The target is an exodeoxyribonuclease X-like C-terminal domain-containing protein from Lactobacillales.

Target sequence: MQEVVERAEHSPISIIENLDMGSVQGQLQSIKKFQTIVNESLVEEQDYGVIPGTQKPTLLKPGAEKILMLLGLTSEYKVIDKVEDYDEGFFVYTVEASLYKNNQLITQGLGSANTKENRYKNQNAYTLQNTVLKMAKKRAQVDATLTVGSLSNVFTQDIEDIKDFNRREQMETMNSGDAGSMKVTFGKYKGQTLGEIFKQDKSYLEWLKDNAKKPEMKQAAEMVLNGTSDKQESSSRPKPEHKSPTKKQLEAIEDLFEKLSSVKQTSKQEILSENKIKDLNSLNTEQATRFIKKLQKDLDAAVADNMTEIAMTDNDLPF

Starting minibinder sequence: SNQERIAELQAERQATMRELAETEAALEASDDPEERKRLRKRIEELQLRIGMITFQIMALADQ

Backbone model:
């Protein structure tokens, strides 16, 4: 149970509870009070960022989460549209956020992200699907939050061409591939990726984790050190083309073959025959991605079948 | 009832959000400085209205 907390007269919840439904002037004043309390409750560089040359601070995910908490709002997310072009390596997700209070839908927001955004231009699109899905979810959450109390007049979300904002968003959605592909801009290993440095001098990454000035470098170093970069060799990755599978796709297929063989007592040749594939190199990159997804589904099903009492958590991806 | 009032407010906000989207599209398409100024002002008004409606919905949801 949470501790009993007495409500302050100027809390966001008390503003809602005392809202004068019949007076536009009272409602405008309540919105101004709400905006003031929110602004005083948020911490710069955690909850919002100030970008020189912009008129409004930029709301960050932690700030959106605090606002939702202060109002007693819960959130749900659904992917409402997607484009998955495996031949071009182009993935787009659109997420809807729905905000609830006491089981009543209050408002909704939308967010979209794709693999061709400038922040991703030097990364392998085929490793970015979860990253852009997380970005779309964050954008939907912030969008929904900004509609509450007219916070769009106080904060902004939409500053794509500003390097500092892009950096902060990238941190919020960074995965292990992103972390391993990040280059250092100073010191002994200037110009090398964290993945490359991990292979050469792991202690340098430990130093970066503890001492880097930039928060995104600290986070990236920590992610690489925690072993999430084991599948990130160097930053060399194939372009998405209508040609043979990438090295990483072939490695993933082989790993899945080994796991499936141990679980189902089946051979690689049987798996290939069942999927009407003569040779892995005859697949294009889209077909290889689909095959990986199918093999993963078959593995998950086979594991479930072997565990007669699986209390599997619902496979409730946020999306 | 509160449910009926909330449904009316949700419909009003949805209509306001449609007008906002149309106004934003008109702003993006406009090259006329005076039209752009008027459209930006209208966008601000619509955003405020959406916020007020959202507050009303939350207040009713608390009851």
């Amino acid at each position: 149970m949470q501790e009993v907390v007495e409500r302050a007269e100027h809390s966001p919840i008390s503003i809602i509870e005392n809202l004068d439904m019949g007076s536009v002037q009272g409602q405008l004043q309540s919105i101004k009070k709400f905006q003031t309390i929110v602004n005083e409750s948020l911490v710069e560089e955690q909850d919002y960022g100030v970008i020189p040359g912009t008129q409004k601070p930029t709301l960050l995910k932690p700030g959106a989460e605090k606002i939702l908490m202060l109002l007693g709002l819960t959130s749900e997310y659904k992917v409402i549209d997607k484009v998955e072009d495996y031949d071009e390596g182009f993935f787009v997700y659109t997420v809807e956020a729905s905000l609830y209070k006491n089981n009543q839908l209050i408002t909704q927001g939308l967010g979209s992200a794709n693999t061709k955004e400038n922040r991703y231009k030097n990364q392998n699109a085929y490793t970015l699907q979860n990253t852009v899905l997380k970005m779309a979810k964050k954008r939907a959450q912030v969008d929904a939050t900004l509609t509450v109390g007219s916070l769009s007049n106080v904060f902004t979300q939409d500053i794509e061409d500003i390097k500092d904002f892009n950096r902060r968003e990238q941190m919020e959605t960074m995965n292990s591939g992103d972390a391993g592909s990040m280059k250092v801009t100073f010191g002994k290993y200037k110009g090398q990726t964290l993945g490359e440095i991990f292979k050469q001098d792991k202690s340098y990454l430990e130093w970066l984790k503890d001492n880097a000035k930039k928060p995104e470098m600290k986070q990236a170093a920590e992610m690489v050190l925690n072993g999430t970069s084991d599948k990130q060799e160097s930053s060399s990755r194939p372009k998405p083309e209508h040609k043979s599978p990438t090295k990483k796709q072939l490695e993933a297929i082989e790993d899945l073959f080994e796991k499936l063989s141990s679980v189902k007592q089946t051979s690689k040749q049987e798996i290939l025959s069942e999927n009407k594939i003569k040779d892995l190199n005859s697949l294009n990159t889209e077909q290889a991605t689909r095959f990986i997804k199918k093999l993963q589904k078959d593995l998950d099903a086979a594991v479930a079948d072997n565990m007669t009492e699986i209390a599997m958590t619902d496979n409730d991806l946020p999306f | 009832s509160n449910q009926e009032r909330i449904a009316e407010l949700q419909a009003e906000r949805q209509a306001t959000m449609r007008e906002l989207a149309e106004t934003e599209a008109a702003l993006e398409a406009s090259d006329d400085p005076e039209e752009r100024k008027r459209l930006r002002k209208r966008i601000e008004e619509l955003q405020l209205r959406i916020g007020m409606i959202t507050f009303q919905i939350m207040a009713l949801a608390d009851q």

Every structure and outcome described here is a computational prediction, not a measurement.

## Mutant 1: Q10->R

What does Q10->R do in the binder's first helix?

Prediction: The edit is deleterious. Arginine keeps glutamine's hydrogen bond to the backbone of target L105, but the pose shifts. Binder F55 loses target L19, and binder M58 loses target L71 and K101, which may explain the cost.

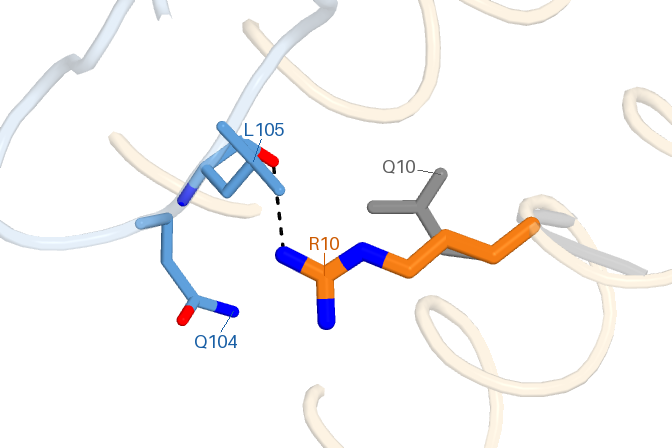
Q10->R near target Q104 and L105, with the old binder overlaid on the new pose (old side chain gray, new orange, target residues blue). Dashes in these pictures mark polar contacts in a single prediction; the description keeps to bonds found in a majority of the models.

## Mutant 2: D62->W

How does D62->W fare at the end of the second helix?

Prediction: Binding is expected to diminish, and no reliable pose emerges. Although aspartate lies near the like-charged target E17, it forms a salt bridge with target K101 and a hydrogen bond to N102. Bulky, uncharged tryptophan probably suits this polar spot poorly.

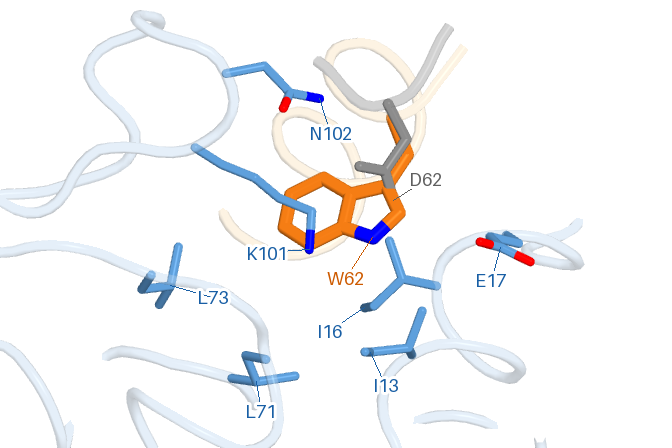
D62->W overlaid on the earlier pose, near target E17, K101 and N102.

## Mutant 3: M58->V

Can the second helix take a shorter side chain, M58->V?

Prediction: This mutant is inferior by the score. Methionine reaches target I16, L71, L73, K101, I106 and V148, whereas valine touches only I106. The largely hydrophobic pocket seems to need a longer reach.

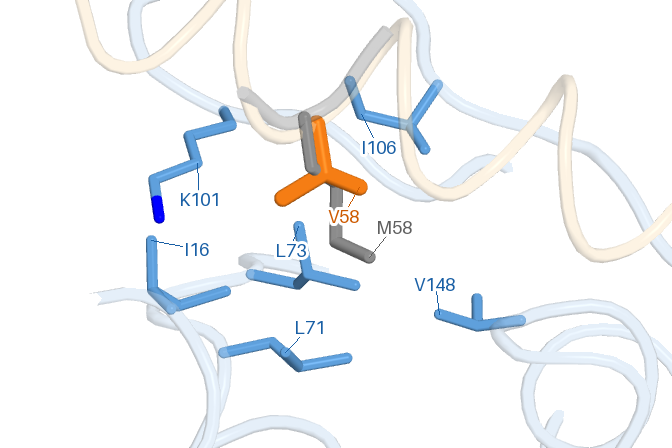
M58->V among target I16, L71, L73, K101, I106 and V148.

## Mutant 4: M52->E

What if M52->E puts a charge midway along the second helix?

Prediction: The change is deleterious and leaves the binder's placement uncertain. Methionine rests against target Q27, L28 and I31. Burying glutamate there would probably strip water from its charge without supplying a partner.

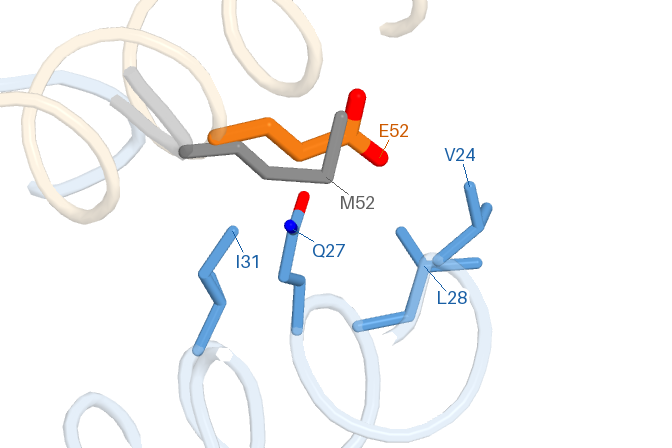
M52->E beside target V24, Q27, L28 and I31.

## Mutant 5: A61->V

What comes of A61->V, near the binder's C-terminus?

Prediction: The edit boosts binding in the model and gives a new lead. Alanine touches target Q104 and makes a backbone hydrogen bond to N102. Valine gives up that bond but lies against K101, N102 and Q104, apparently filling the space better. Binder Q47 also gains contact with target S152.

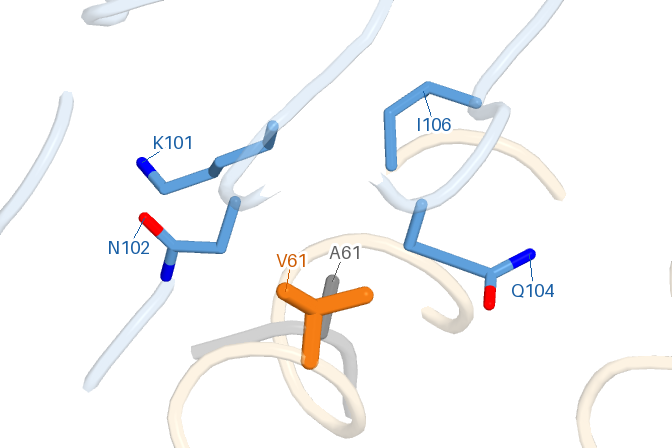
A61->V beside target K101, N102, Q104 and I106.

## Mutant 6: M52->L

How does M52->L compare with the current lead?

Prediction: It is superior by the score and is carried forward with V61. Leucine keeps target Q27 and I31, though not L28 in this model. Binder Q47 and T54 gain hydrogen bonds with target S150 and G149, respectively, while binder D62 loses its salt bridge. The less flexible leucine may seat the helix better.

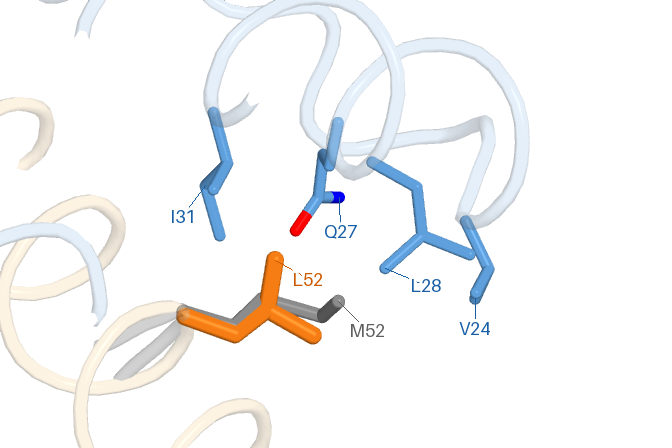
M52->L beside target V24, Q27, L28 and I31.

## Mutant 7: L48->F

What happens when L48->F adds a ring to the second helix?

Prediction: Expected binding diminishes sharply. Phenylalanine retains leucine's contacts with target L28 and I31 and also rests on S150. However, binder Q47 loses its hydrogen bond to target S150, I50 loses target T147, and L52 loses target Q27. The ring may displace its neighbors.

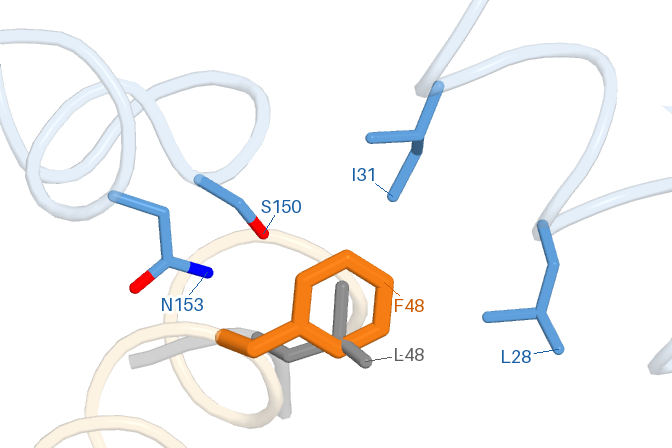
L48->F near target L28, I31, S150 and N153.

## Mutant 8: R13->Q

Does removing a charge from the first helix with R13->Q matter?

Prediction: The edit is neutral, so the lead keeps arginine. Glutamine preserves the hydrogen bond to the backbone of target I106 but loses contact with T107, while binder Q14 gains a hydrogen bond to target Q108. The charge appears dispensable.

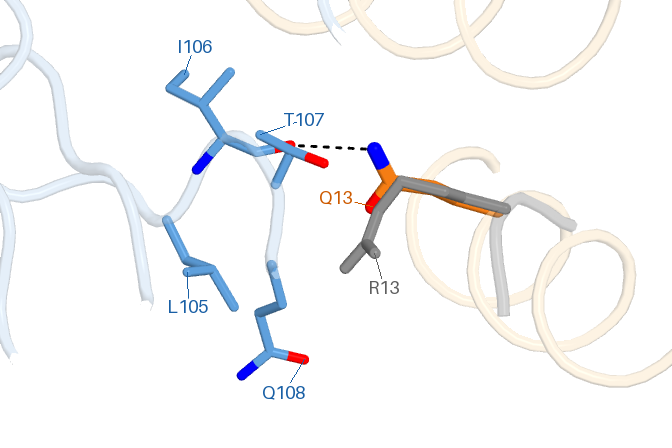
R13->Q beside target L105, I106, T107 and Q108.

## Mutant 9: V61->A

With L52 in place, what does the reversal V61->A do?

Prediction: The mutant is inferior by the score, and valine stays. Alanine recovers the backbone hydrogen bond to target N102 but no longer packs against it, and binder Q47 loses target S150 and S152. The models thus favor valine with either methionine or leucine at binder position 52.

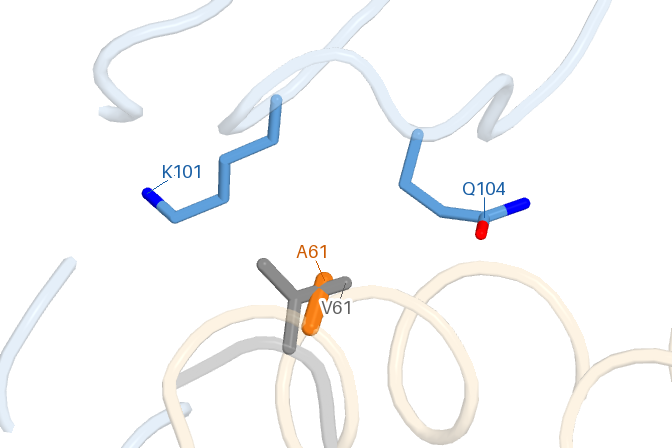
V61->A near target K101 and Q104, with the old binder overlaid on the new pose.

## Mutant 10: L52->Y

How does an aromatic side chain, L52->Y, suit binder position 52?

Prediction: It is strongly deleterious, and the complex cannot be modelled with confidence. Leucine fits against target Q27 and I31, where tyrosine's rigid, hydroxyl-tipped ring may be too large.

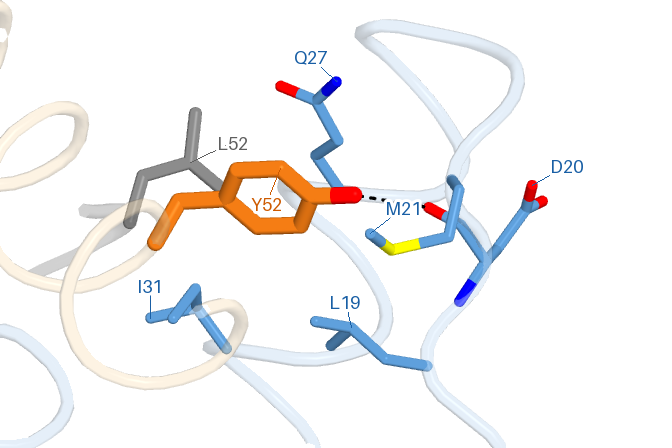
L52->Y near target L19, D20, M21, Q27 and I31.

## Mutant 11: G51->S

What follows when G51->S adds a side chain to the second helix?

Prediction: The mutant is far inferior by the score. Glycine only grazes target I31, T147, G149 and S150. Serine touches S150 and hydrogen-bonds to its backbone, but binder Q47, I50 and T54 lose interactions with target S152, T147 and G149, respectively. Glycine probably lets the helix approach this loop closely.

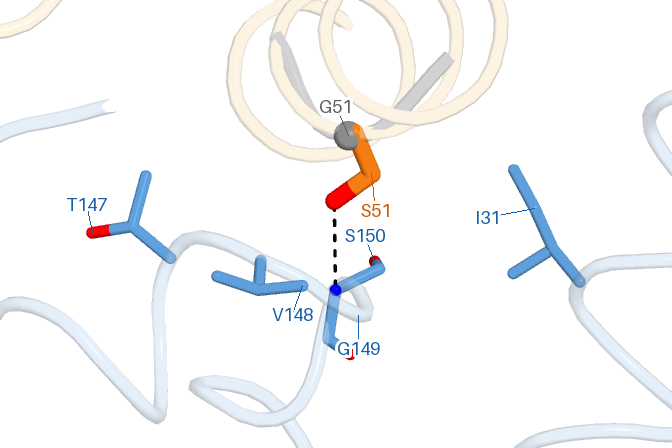
G51->S near target I31 and T147 through S150, with the old binder overlaid on the new pose.

## Mutant 12: L48->K

What is the effect of a positive charge introduced by L48->K?

Prediction: Modelled binding falls steeply, with no dependable pose. Leucine covers target L28 and I31, a hydrophobic surface that offers nothing to lysine's charge. Together with the phenylalanine result, this suggests that both size and polarity matter here.

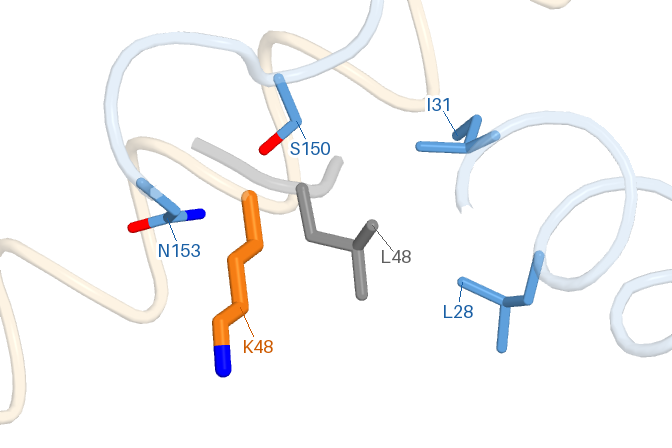
L48->K near target L28, I31, S150 and N153.

## Mutant 13: I50->L

Does swapping isomers with I50->L change anything?

Prediction: The edit is beneficial and joins L52 and V61 in the lead. Isoleucine packs against target T147, which leucine only brushes, so the local contact does not explain the gain. Elsewhere, binder R13, T54 and F55 gain interactions with target Q108, I106 and S30, respectively. Leucine's greater preference for helices may contribute.

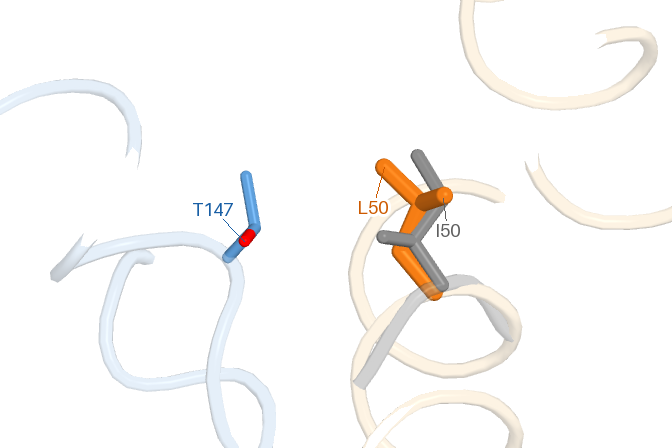
I50->L beside target T147, with the old binder overlaid on the new pose.

## Mutant 14: F55->A

What does trimming the second helix with F55->A do?

Prediction: Computed binding is greatly diminished. Phenylalanine nestles among target I16, L19, S30, I31, F34 and G149, while alanine hardly reaches I16. The edit probably leaves a hydrophobic cavity unfilled.

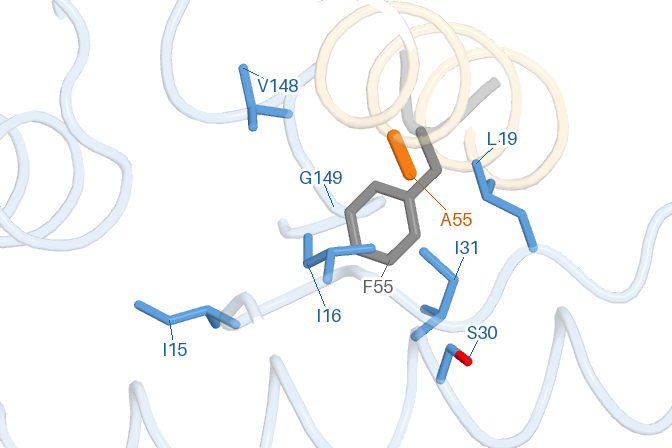
F55->A among target I15, I16, L19, S30, I31, V148 and G149.

## Mutant 15: L52->S

How does a small polar side chain, L52->S, perform?

Prediction: The outcome is strongly deleterious. Serine hydrogen-bonds to target Q27 but gives up the current lead's packing on Q27, L28 and I31. Binder Q56 loses its own bond to target Q27, and binder A59 and L60 lose target L19 and M21. The new bond seems a poor substitute for nonpolar contact.

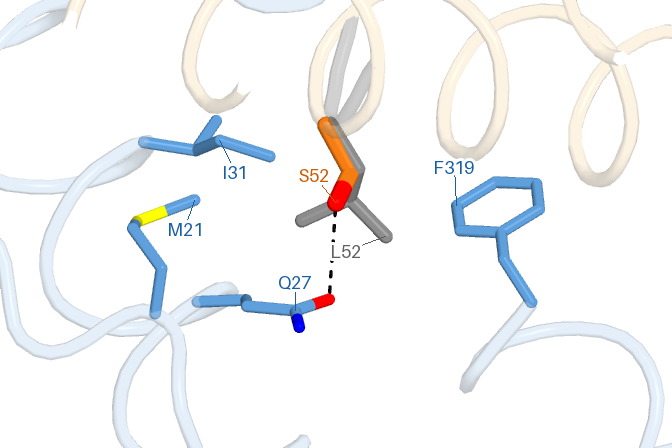
L52->S near target M21, Q27, I31 and F319, with the old binder overlaid on the new pose.

## The resulting design

The best design carries I50->L + M52->L + A61->V. It is far superior to the start by the score, and its interface is modelled with confidence.

Final sequence: SNQERIAELQAERQATMRELAETEAALEASDDPEERKRLRKRIEELQLRLGLITFQIMALVDQ

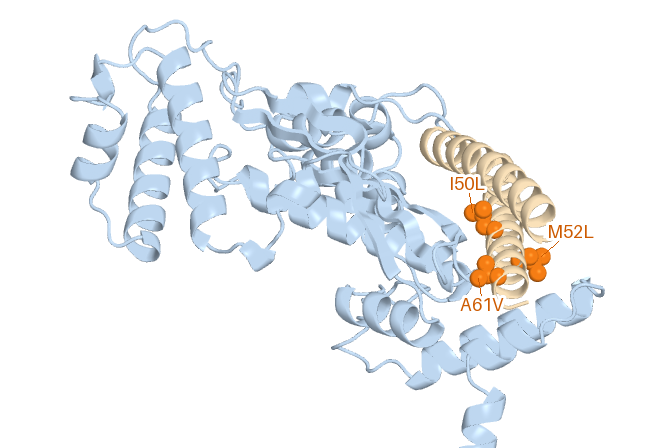
The final complex, with the target pale blue, the binder pale orange and the changed side chains as orange spheres.

## What this target wants

The predictions favor a hydrophobic face on the binder's second helix. Binder F55 supplies a large ring among target I16, L19, I31 and F34, and binder M58 reaches toward target L73 and I106. Shortening either is predicted to diminish binding.

Beside target L28 and I31, medium aliphatic side chains are favored. Leucine beats phenylalanine and lysine at binder position 48. At position 52 it beats methionine, while glutamate, tyrosine and serine all fare poorly. Glycine at position 51 appears to leave needed room by the target's G149 and S150.

Around this core, the models prefer leucine at binder position 50, valine at 61, aspartate over tryptophan at 62, and glutamine over arginine at 10. Position 13 accepts arginine or glutamine. Overall, the predictions argue against charges or oversized rings on the L28 and I31 patch, and against trading a close fit for an extra hydrogen bond.